Side-chain swaps in a minibinder against a flavodoxin-like protein

The target is a flavodoxin-like domain-containing protein from Microbacteriaceae.

Target sequence: MNDTAPAARAAIVYESMFGSTRRVAEAVADGLRPFASVTLIKVKDAPEAFPEADLLLVGAPTHVHSLSRPSTRVEAAKWGDDPARRLTLEPDAEGIGVREWLETCGDVPPRFAAFDTRADMTEIFSGSAAVAIDKRLRRLGSHRLLAKHSFLVDKDSALEAGQLDDAREWGRTIGAALRATAAV

Starting binder sequence: ILEYTIAAVVMEDDVSIEDLRKMLKAAVKIEKKGDKKVYKEFSKLYKILNELKDEGKSDEEIKKALRKESRKFMKENGMSVEGVLSKIFLP

Predicted structure:
Amino acid sequence: MNDTAPAARAAIVYESMFGSTRRVAEAVADGLRPFASVTLIKVKDAPEAFPEADLLLVGAPTHVHSLSRPSTRVEAAKWGDDPARRLTLEPDAEGIGVREWLETCGDVPPRFAAFDTRADMTEIFSGSAAVAIDKRLRRLGSHRLLAKHSFLVDKDSALEAGQLDDAREWGRTIGAALRATAAV
Amino acid sequence: ILEYTIAAVVMEDDVSIEDLRKMLKAAVKIEKKGDKKVYKEFSKLYKILNELKDEGKSDEEIKKALRKESRKFMKENGMSVEGVLSKIFLP
């Protein structure tokens, strides 16, 4: 590595059932990479601590108003078995999710931002997994860098038009904010 | 709306009473011009919530009463937990 003063270090931890939340996480990472060294981590592989990261991003699908639970992950997995739905279950979709991982998390980076995927409807009805993420990370002592962001899916769990472009832009906005707070 | 509202009442412990109240208030308003059976059920849930809150009942007592009524409605209409979840976006 030729760079003697690397950008800030960011970790993105994500959960995804059918790929839409993963694609959002990848797009956010793409937008963030000009500003930070980014490590993209599936929740099943996520560590309980990030002693050398400056920023933690956490993303999850919204199930039943909040973060997924084992029962909702089992139900979603049945969708992957239905050929009429044309959904491919992500390799570790039925394992632990962000809900369980956050319960074990200890040392978190000083700054965070949360995102989710959710139905395109009024948030009072869909809820937002990112609200739960935001609350837990604040309790762990991290500080919100930006307000949570929701990315919208249709009834077939597909991201609506423009959502990935919005995710890349959100990543750039996070990177700019991180640079502003970390400048020396 | 029906499936999202029922799921929040029956399945999710993390939803606060105030969020359930806001959700039910909005659901009643929407279903007033929609399905009359659903409108009647959401109106009933909203009434139960508000009455028990006014009586000083705990959040747990309120949720228990809402769940009891919602499960009754589900049985009367041939609805299952699995059926409700199948109609919610689980991205």

All structures and outcomes described here are computed predictions, and none has been checked by experiment.

1. Problem: What does L90F do in the binder's C-terminal loop? Solution: Predicted binding is essentially unchanged. Phenylalanine lies against target H63, E75, A76 and W79, just as leucine does. Its backbone gains a hydrogen bond to target S157, and binder P91 reaches target R118, without any clear benefit. This site seems to accept either hydrophobic side chain. The starting design remains the incumbent, the best design so far, on which the next variant is built.

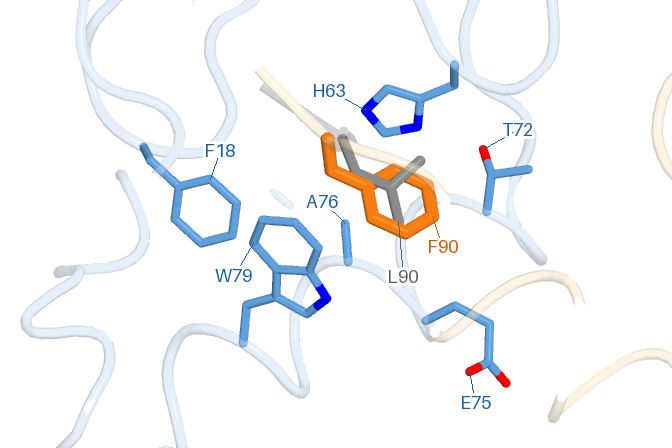
L90F near target H63, E75, A76 and W79, with the old side chain in gray, the new one in orange and target residues in blue. In every panel, a dashed line is a polar contact in that particular model; the text goes by what most predictions agree on, which may be fewer bonds.

2. Problem: How does the binder fare with D13A+I30T+S86D? Solution: The combination is computed to be neutral. Loop position 13 only grazes target R69 with either residue, and in helix 2 threonine loosens the contact that I30 makes with target F125. In helix 5, the new D86 forms a salt bridge with target R85, but it and binder E82 both sit near the negative charge of target E75. Gains and losses may cancel, and the incumbent stays.

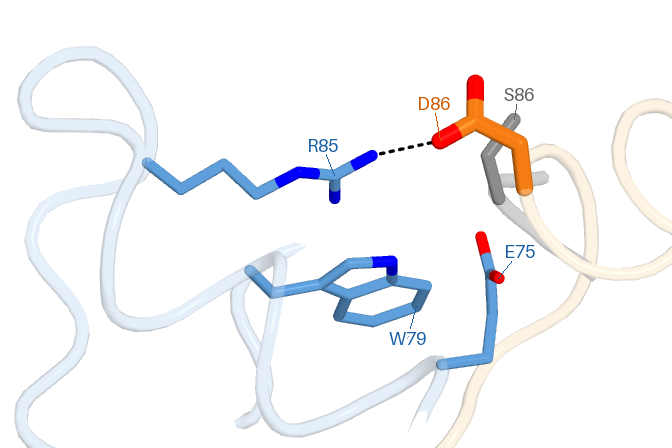
S86D with target E75, W79 and R85.

3. Problem: What follows from A8S in the binder's first helix? Solution: Predicted affinity increases. Alanine makes only glancing contact with target V64, while serine brushes V64, H65 and F125. A small polar group may suit this edge of the interface, but no new hydrogen bond appears, and such light contacts do not explain the gain. A8S is carried forward.

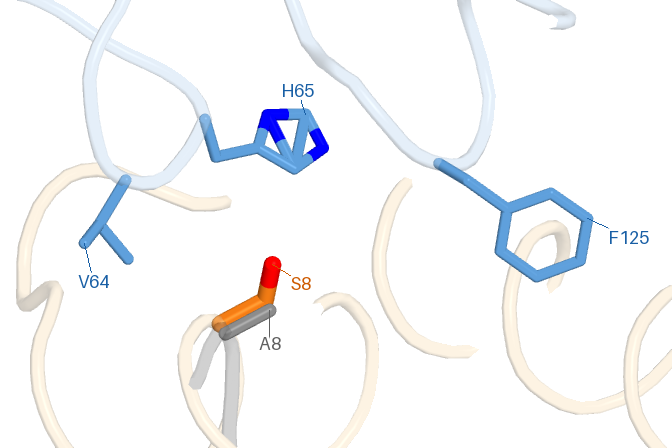
A8S beside target V64, H65 and F125.

4. Problem: What is the effect of F89V in the binder's C-terminal loop? Solution: The variant is expected to be a stronger binder. Valine keeps the contacts with target A119 and K155 and gives up the one with D154, while the backbone of neighboring binder L90 gains a hydrogen bond to target S157. The smaller side chain may let the loop settle more comfortably. That bond also appears with the neutral L90F, so it is unlikely to be the whole explanation. F89V joins the incumbent.

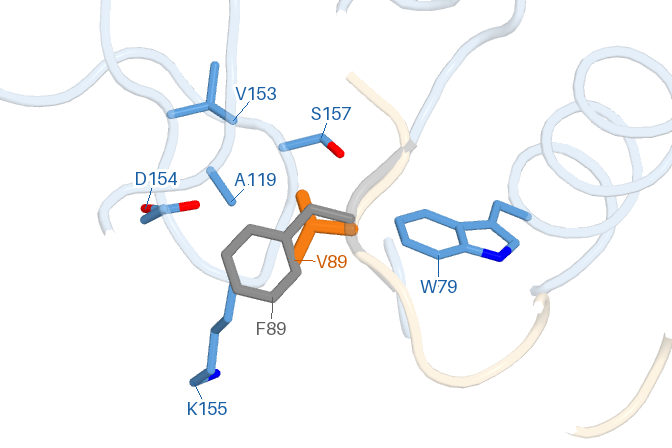
F89V among target A119, D154, K155 and S157.

5. Problem: What happens with I1M+A7L+E12G, in and around the binder's first helix? Solution: Predicted binding is stronger. Methionine at the N-terminus keeps target F125 and adds target M121, and leucine rests against target V64 as alanine does. Glycine gives up the loop glutamate's contact with target S66 and its salt bridges to R69 and R99. Meanwhile binder D14, which also pairs with those arginines, gains a hydrogen bond to target S66. Binder D19 meets target H65, and binder M23 leaves target I124. No single swap can be credited, and all three are carried forward.

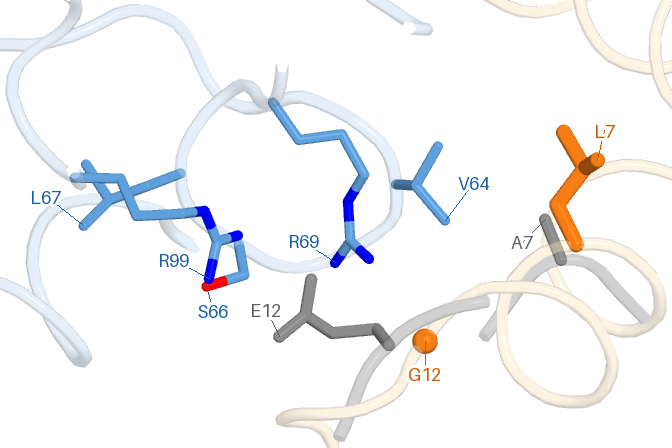
E12G and A7L with target V64, S66, R69 and R99.

6. Problem: How does the binder respond to M23D+A26V+A27W in helix 2? Solution: Predicted affinity decreases sharply. Aspartate loses methionine's close contact with target H65 and F125. Position 26 shifts from target F125 to I124, tryptophan stays against F125, and binder M1 loses target M121. A charge beside this hydrophobic patch is plausibly costly, and the added bulk may be too, but their effects cannot be separated. The incumbent is retained.

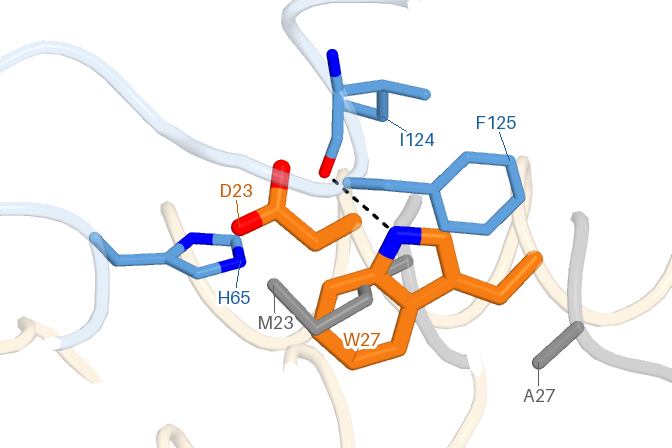
M23D and A27W near target H65, I124 and F125.

7. Problem: What does K22R do in the same binder helix? Solution: Predicted affinity holds about steady. Lysine and arginine both carry a positive charge, and each only skims target I124, so the position appears peripheral to the interface. The swap is not kept.

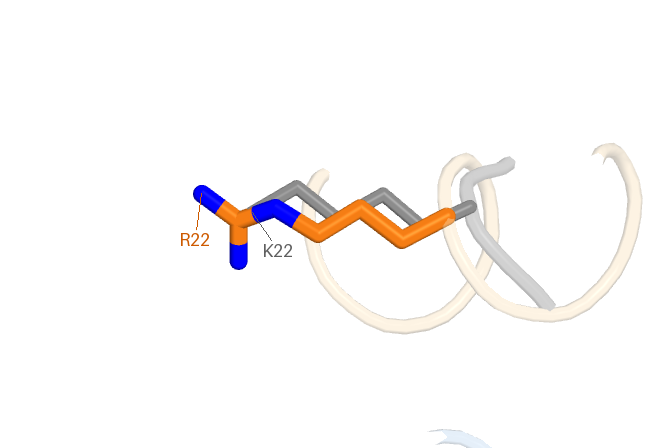
K22R, with no target residue close enough to be drawn.

8. Problem: What comes of I88V in the binder's C-terminal loop? Solution: The swap is computed to make little difference. Isoleucine lightly touches target V64 and W79, and the shorter valine keeps only the faint contact with W79. The missing carbon seems to contribute little. The incumbent keeps I88.

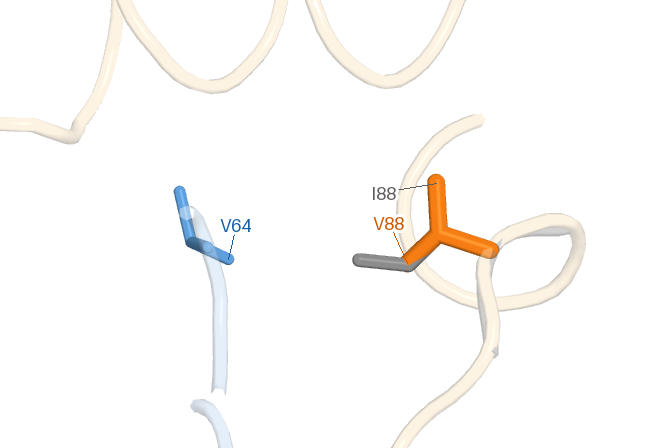
I88V beside target V64.

9. Problem: How does M1I+T5V+M11L, at the binder's N-terminus and in helix 1, compare with the incumbent? Solution: It is expected to bind about equally well. Isoleucine keeps target F125 but loses M121, while valine sits more closely against F125 than threonine does. Leucine loosens the contact with target V64 and lacks methionine's backbone hydrogen bond to target R69. Binder M23 also trades target H65 for I124. These shifts may offset one another, and none of the swaps is adopted.

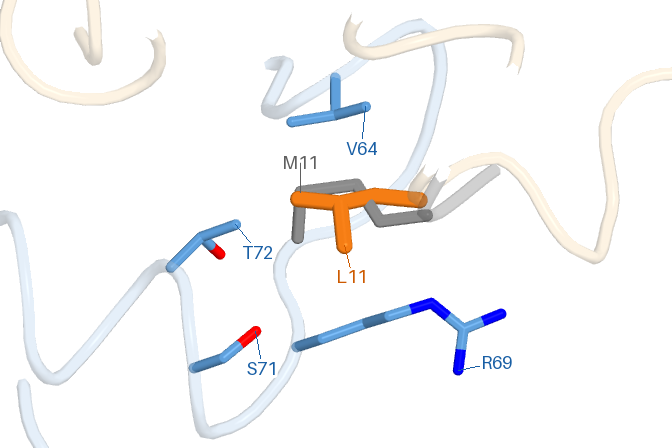
M11L with target V64, R69, S71 and T72.

10. Problem: What is the result of E82Q in the binder's helix 5? Solution: Predicted binding stays much the same. Glutamate forms a salt bridge with target K78 but also lies near the like charge of target E75. Neutral glutamine removes attraction and repulsion together, which probably accounts for the even result. E82 stays.

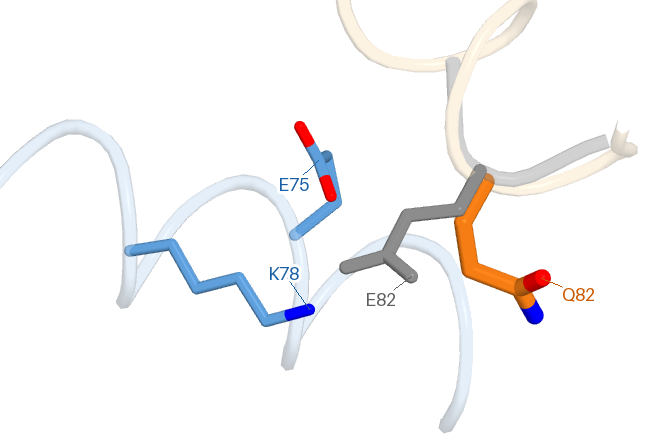
E82Q near target E75 and K78.

11. Problem: How does L90H play out in the binder's C-terminal loop? Solution: The swap is computed to be unfavorable. Histidine retains target A76, W79 and the backbone hydrogen bond to S157, but loses leucine's contacts with target H63 and E75. Contacts along helix 5 also shift, with binder L85 leaving target T72. Since phenylalanine is tolerated here, histidine's polarity is a likelier cause than its ring. The incumbent stands.

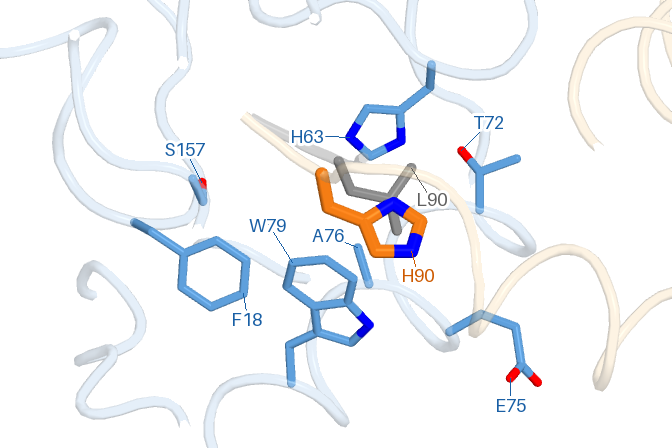
L90H among target H63, E75, A76, W79 and S157.

12. Problem: What does M11L do by itself in the binder's first helix? Solution: Predicted affinity is about level with the incumbent's. Leucine here preserves the contact with target V64, while the backbone hydrogen bond to target R69 disappears. That bond therefore looks dispensable, at least while a hydrophobic side chain covers V64. Methionine is retained.

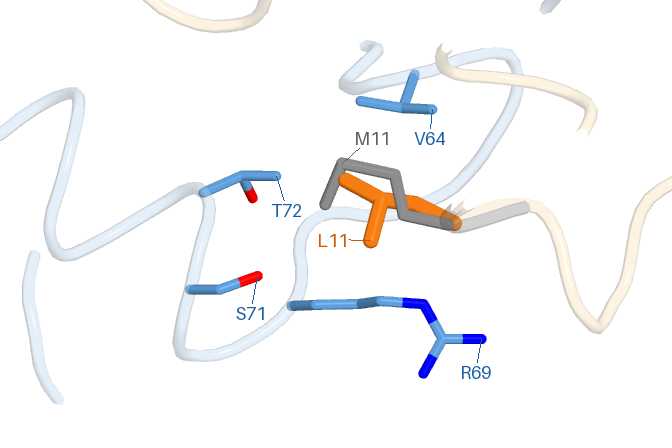
M11L as a single swap, near target V64, R69, S71 and T72.

13. Problem: What happens with P91Y at the binder's C-terminus? Solution: Predicted binding is much weaker. Tyrosine keeps proline's contacts with target P61, T117, R118 and V153, and adds hydrogen bonds to the backbone of target T62 and A119. Its own backbone bonds to target H63. Elsewhere, binder Y4 loses target S126 and binder V89 loses target A119. The contacts alone do not explain so large a drop. Perhaps the bulky ring displaces its neighbors, or the loop depends on proline's rigidity. P91 stays.

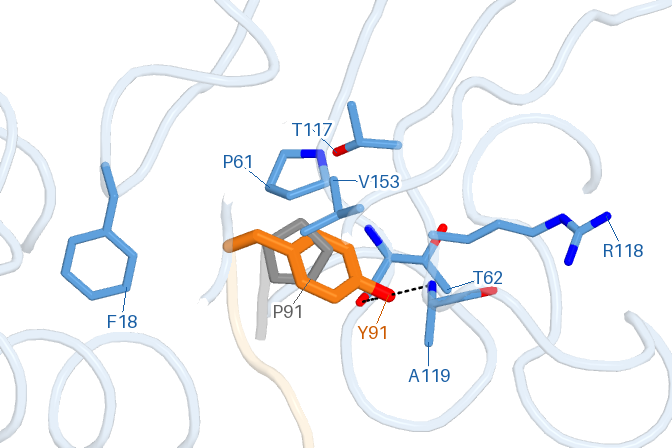
P91Y with target P61, T62, T117, R118, A119 and V153.

14. Problem: How does the binder fare with L90R in its C-terminal loop? Solution: The variant is expected to be a weaker binder. Arginine still meets target H63, E75 and A76, but it loses W79 and forms no salt bridge with E75. Binder L7 and L85 also part from target V64 and T72, respectively. Taken with the phenylalanine and histidine variants, this suggests that the site prefers a nonpolar side chain despite the nearby acid. The incumbent keeps leucine.

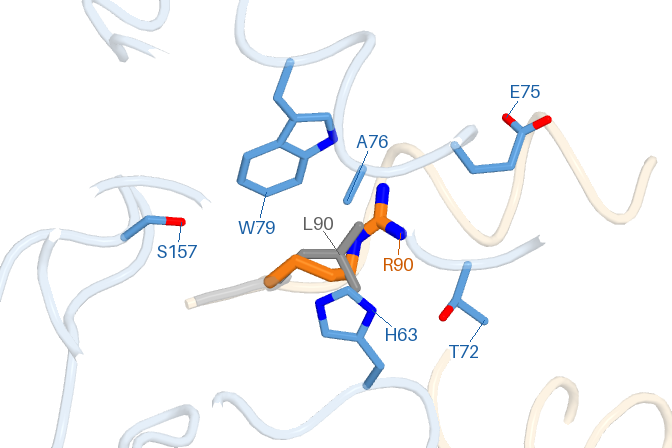
L90R beside target H63, E75, A76 and W79.

15. Problem: What is the effect of S8T+D14H+M23R, spanning the binder's first two helices and the loop between them? Solution: The combination is computed to be strongly unfavorable. Threonine makes closer contact with target H65, but histidine forfeits aspartate's salt bridges to target R69 and R99 and its hydrogen bond to S66. Arginine lies against target I124 and F125, forming hydrogen bonds to their backbone and to H65. Those bonds may not repay the lost charge pairing and the cost of a charge on a hydrophobic surface, though no swap is isolated. The variant is dropped.

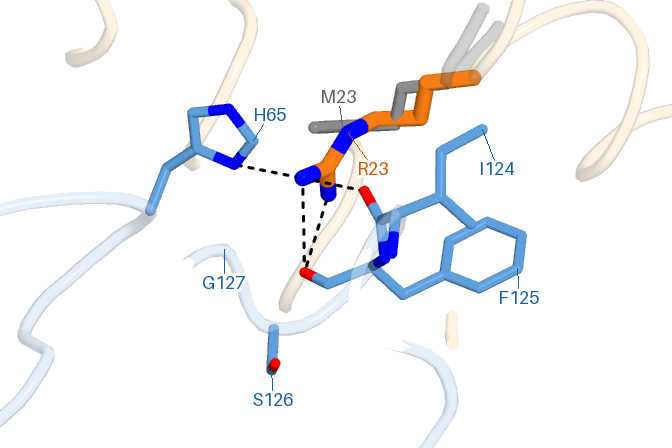
M23R with target H65, I124, F125 and S126.

16. Problem: What comes of M11Y+V15Q+A27V in the same part of the binder? Solution: Predicted affinity decreases. Tyrosine keeps target V64, leans on R69 and forms a hydrogen bond to S71. Glutamine and valine preserve the existing contacts with target H65 and F125, respectively. Elsewhere, binder M1 loses target M121, binder D19 loses target H65, and binder D14 loses its hydrogen bond to target S66. The larger side chains may together disturb the surrounding fit. The incumbent is unchanged.

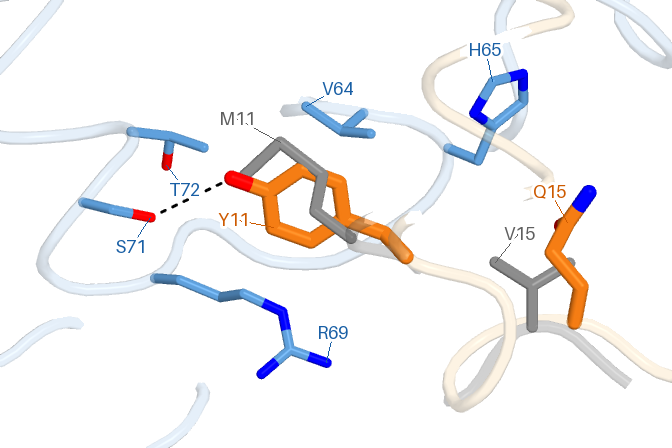
M11Y and V15Q near target V64, H65, R69 and S71.

17. Problem: How does the binder respond to D14N+I30V+V89L? Solution: Predicted binding is weaker. In the loop after helix 1, asparagine keeps the hydrogen bond to target S66 but cannot form salt bridges with R69 and R99. In helix 2, valine falls short of target F125. In the C-terminal loop, leucine keeps target A119 and exchanges K155 for W79, V153 and S157. The lost charge, the lost F125 contact and the extra bulk at position 89 could each contribute. None of the swaps is kept.

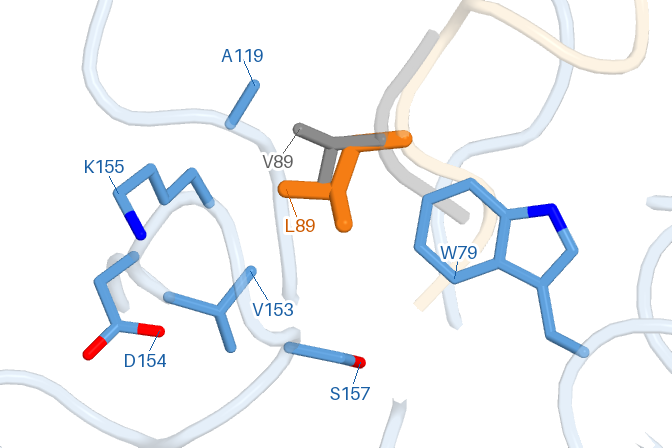
V89L among target W79, A119, V153, K155 and S157.

18. Problem: What does L85R do in the binder's helix 5? Solution: The swap is computed to be unfavorable. Arginine gains a salt bridge with target E75 but gives up leucine's contact with target T72. Binder M1 and M11 lose target M121 and V64, respectively, and binder D14 no longer forms a hydrogen bond to target S66. The new charge pair apparently fails to make up for the looser fit. The incumbent keeps L85.

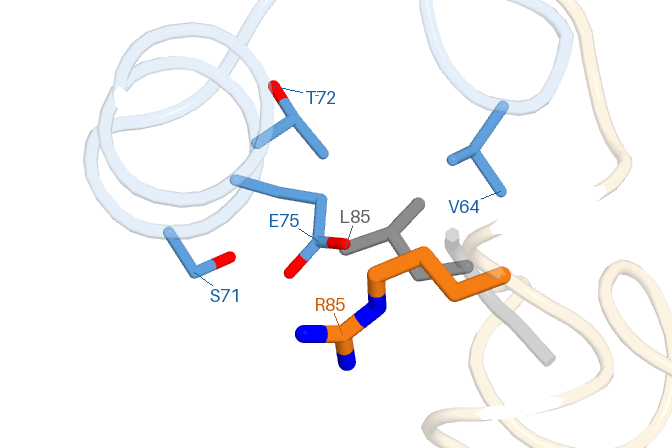
L85R with target V64, S71, T72 and E75.

The best design overall is variant 5, which carries I1M+A7L+A8S+E12G+F89V. It is expected to be a much stronger binder than the starting design, and its interface is predicted with confidence.

Final binder sequence: MLEYTILSVVMGDDVSIEDLRKMLKAAVKIEKKGDKKVYKEFSKLYKILNELKDEGKSDEEIKKALRKESRKFMKENGMSVEGVLSKIVLP

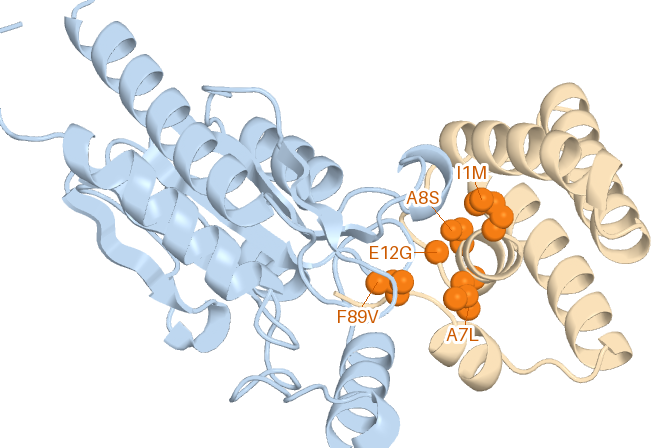
The whole final complex, with the target in pale blue, the binder in pale orange and the side chains that differ from the start as orange spheres.

What does this target want from a binder? The predictions favor a largely hydrophobic surface around target F125, supplied by binder M1, Y4, M23, A26, A27 and I30. Next to it, binder L7 and M11 cover target V64, with serine preferred to alanine at position 8, and binder V15 and D19 meet target H65. An acid at binder position 14, paired with target R69 and R99, appears worth keeping, although it is only ever replaced alongside other swaps. At the binder's other end, the predictions favor leucine at 85 against target T72 and E75, a compact valine at 89 against A119 and K155, leucine or phenylalanine at 90 against H63 and W79, and proline at 91 against P61, T117, R118 and V153.

On the binder, the predictions disfavor histidine or arginine at 90, arginine at 85 and especially tyrosine at 91. A charge at 23 is also suspect, since both combinations containing one are computed to be strongly unfavorable. Conservative swaps at 11, 22, 82 and 88 change little. Overall, the predictions favor preserving a snug nonpolar fit over adding hydrogen bonds or salt bridges at its expense.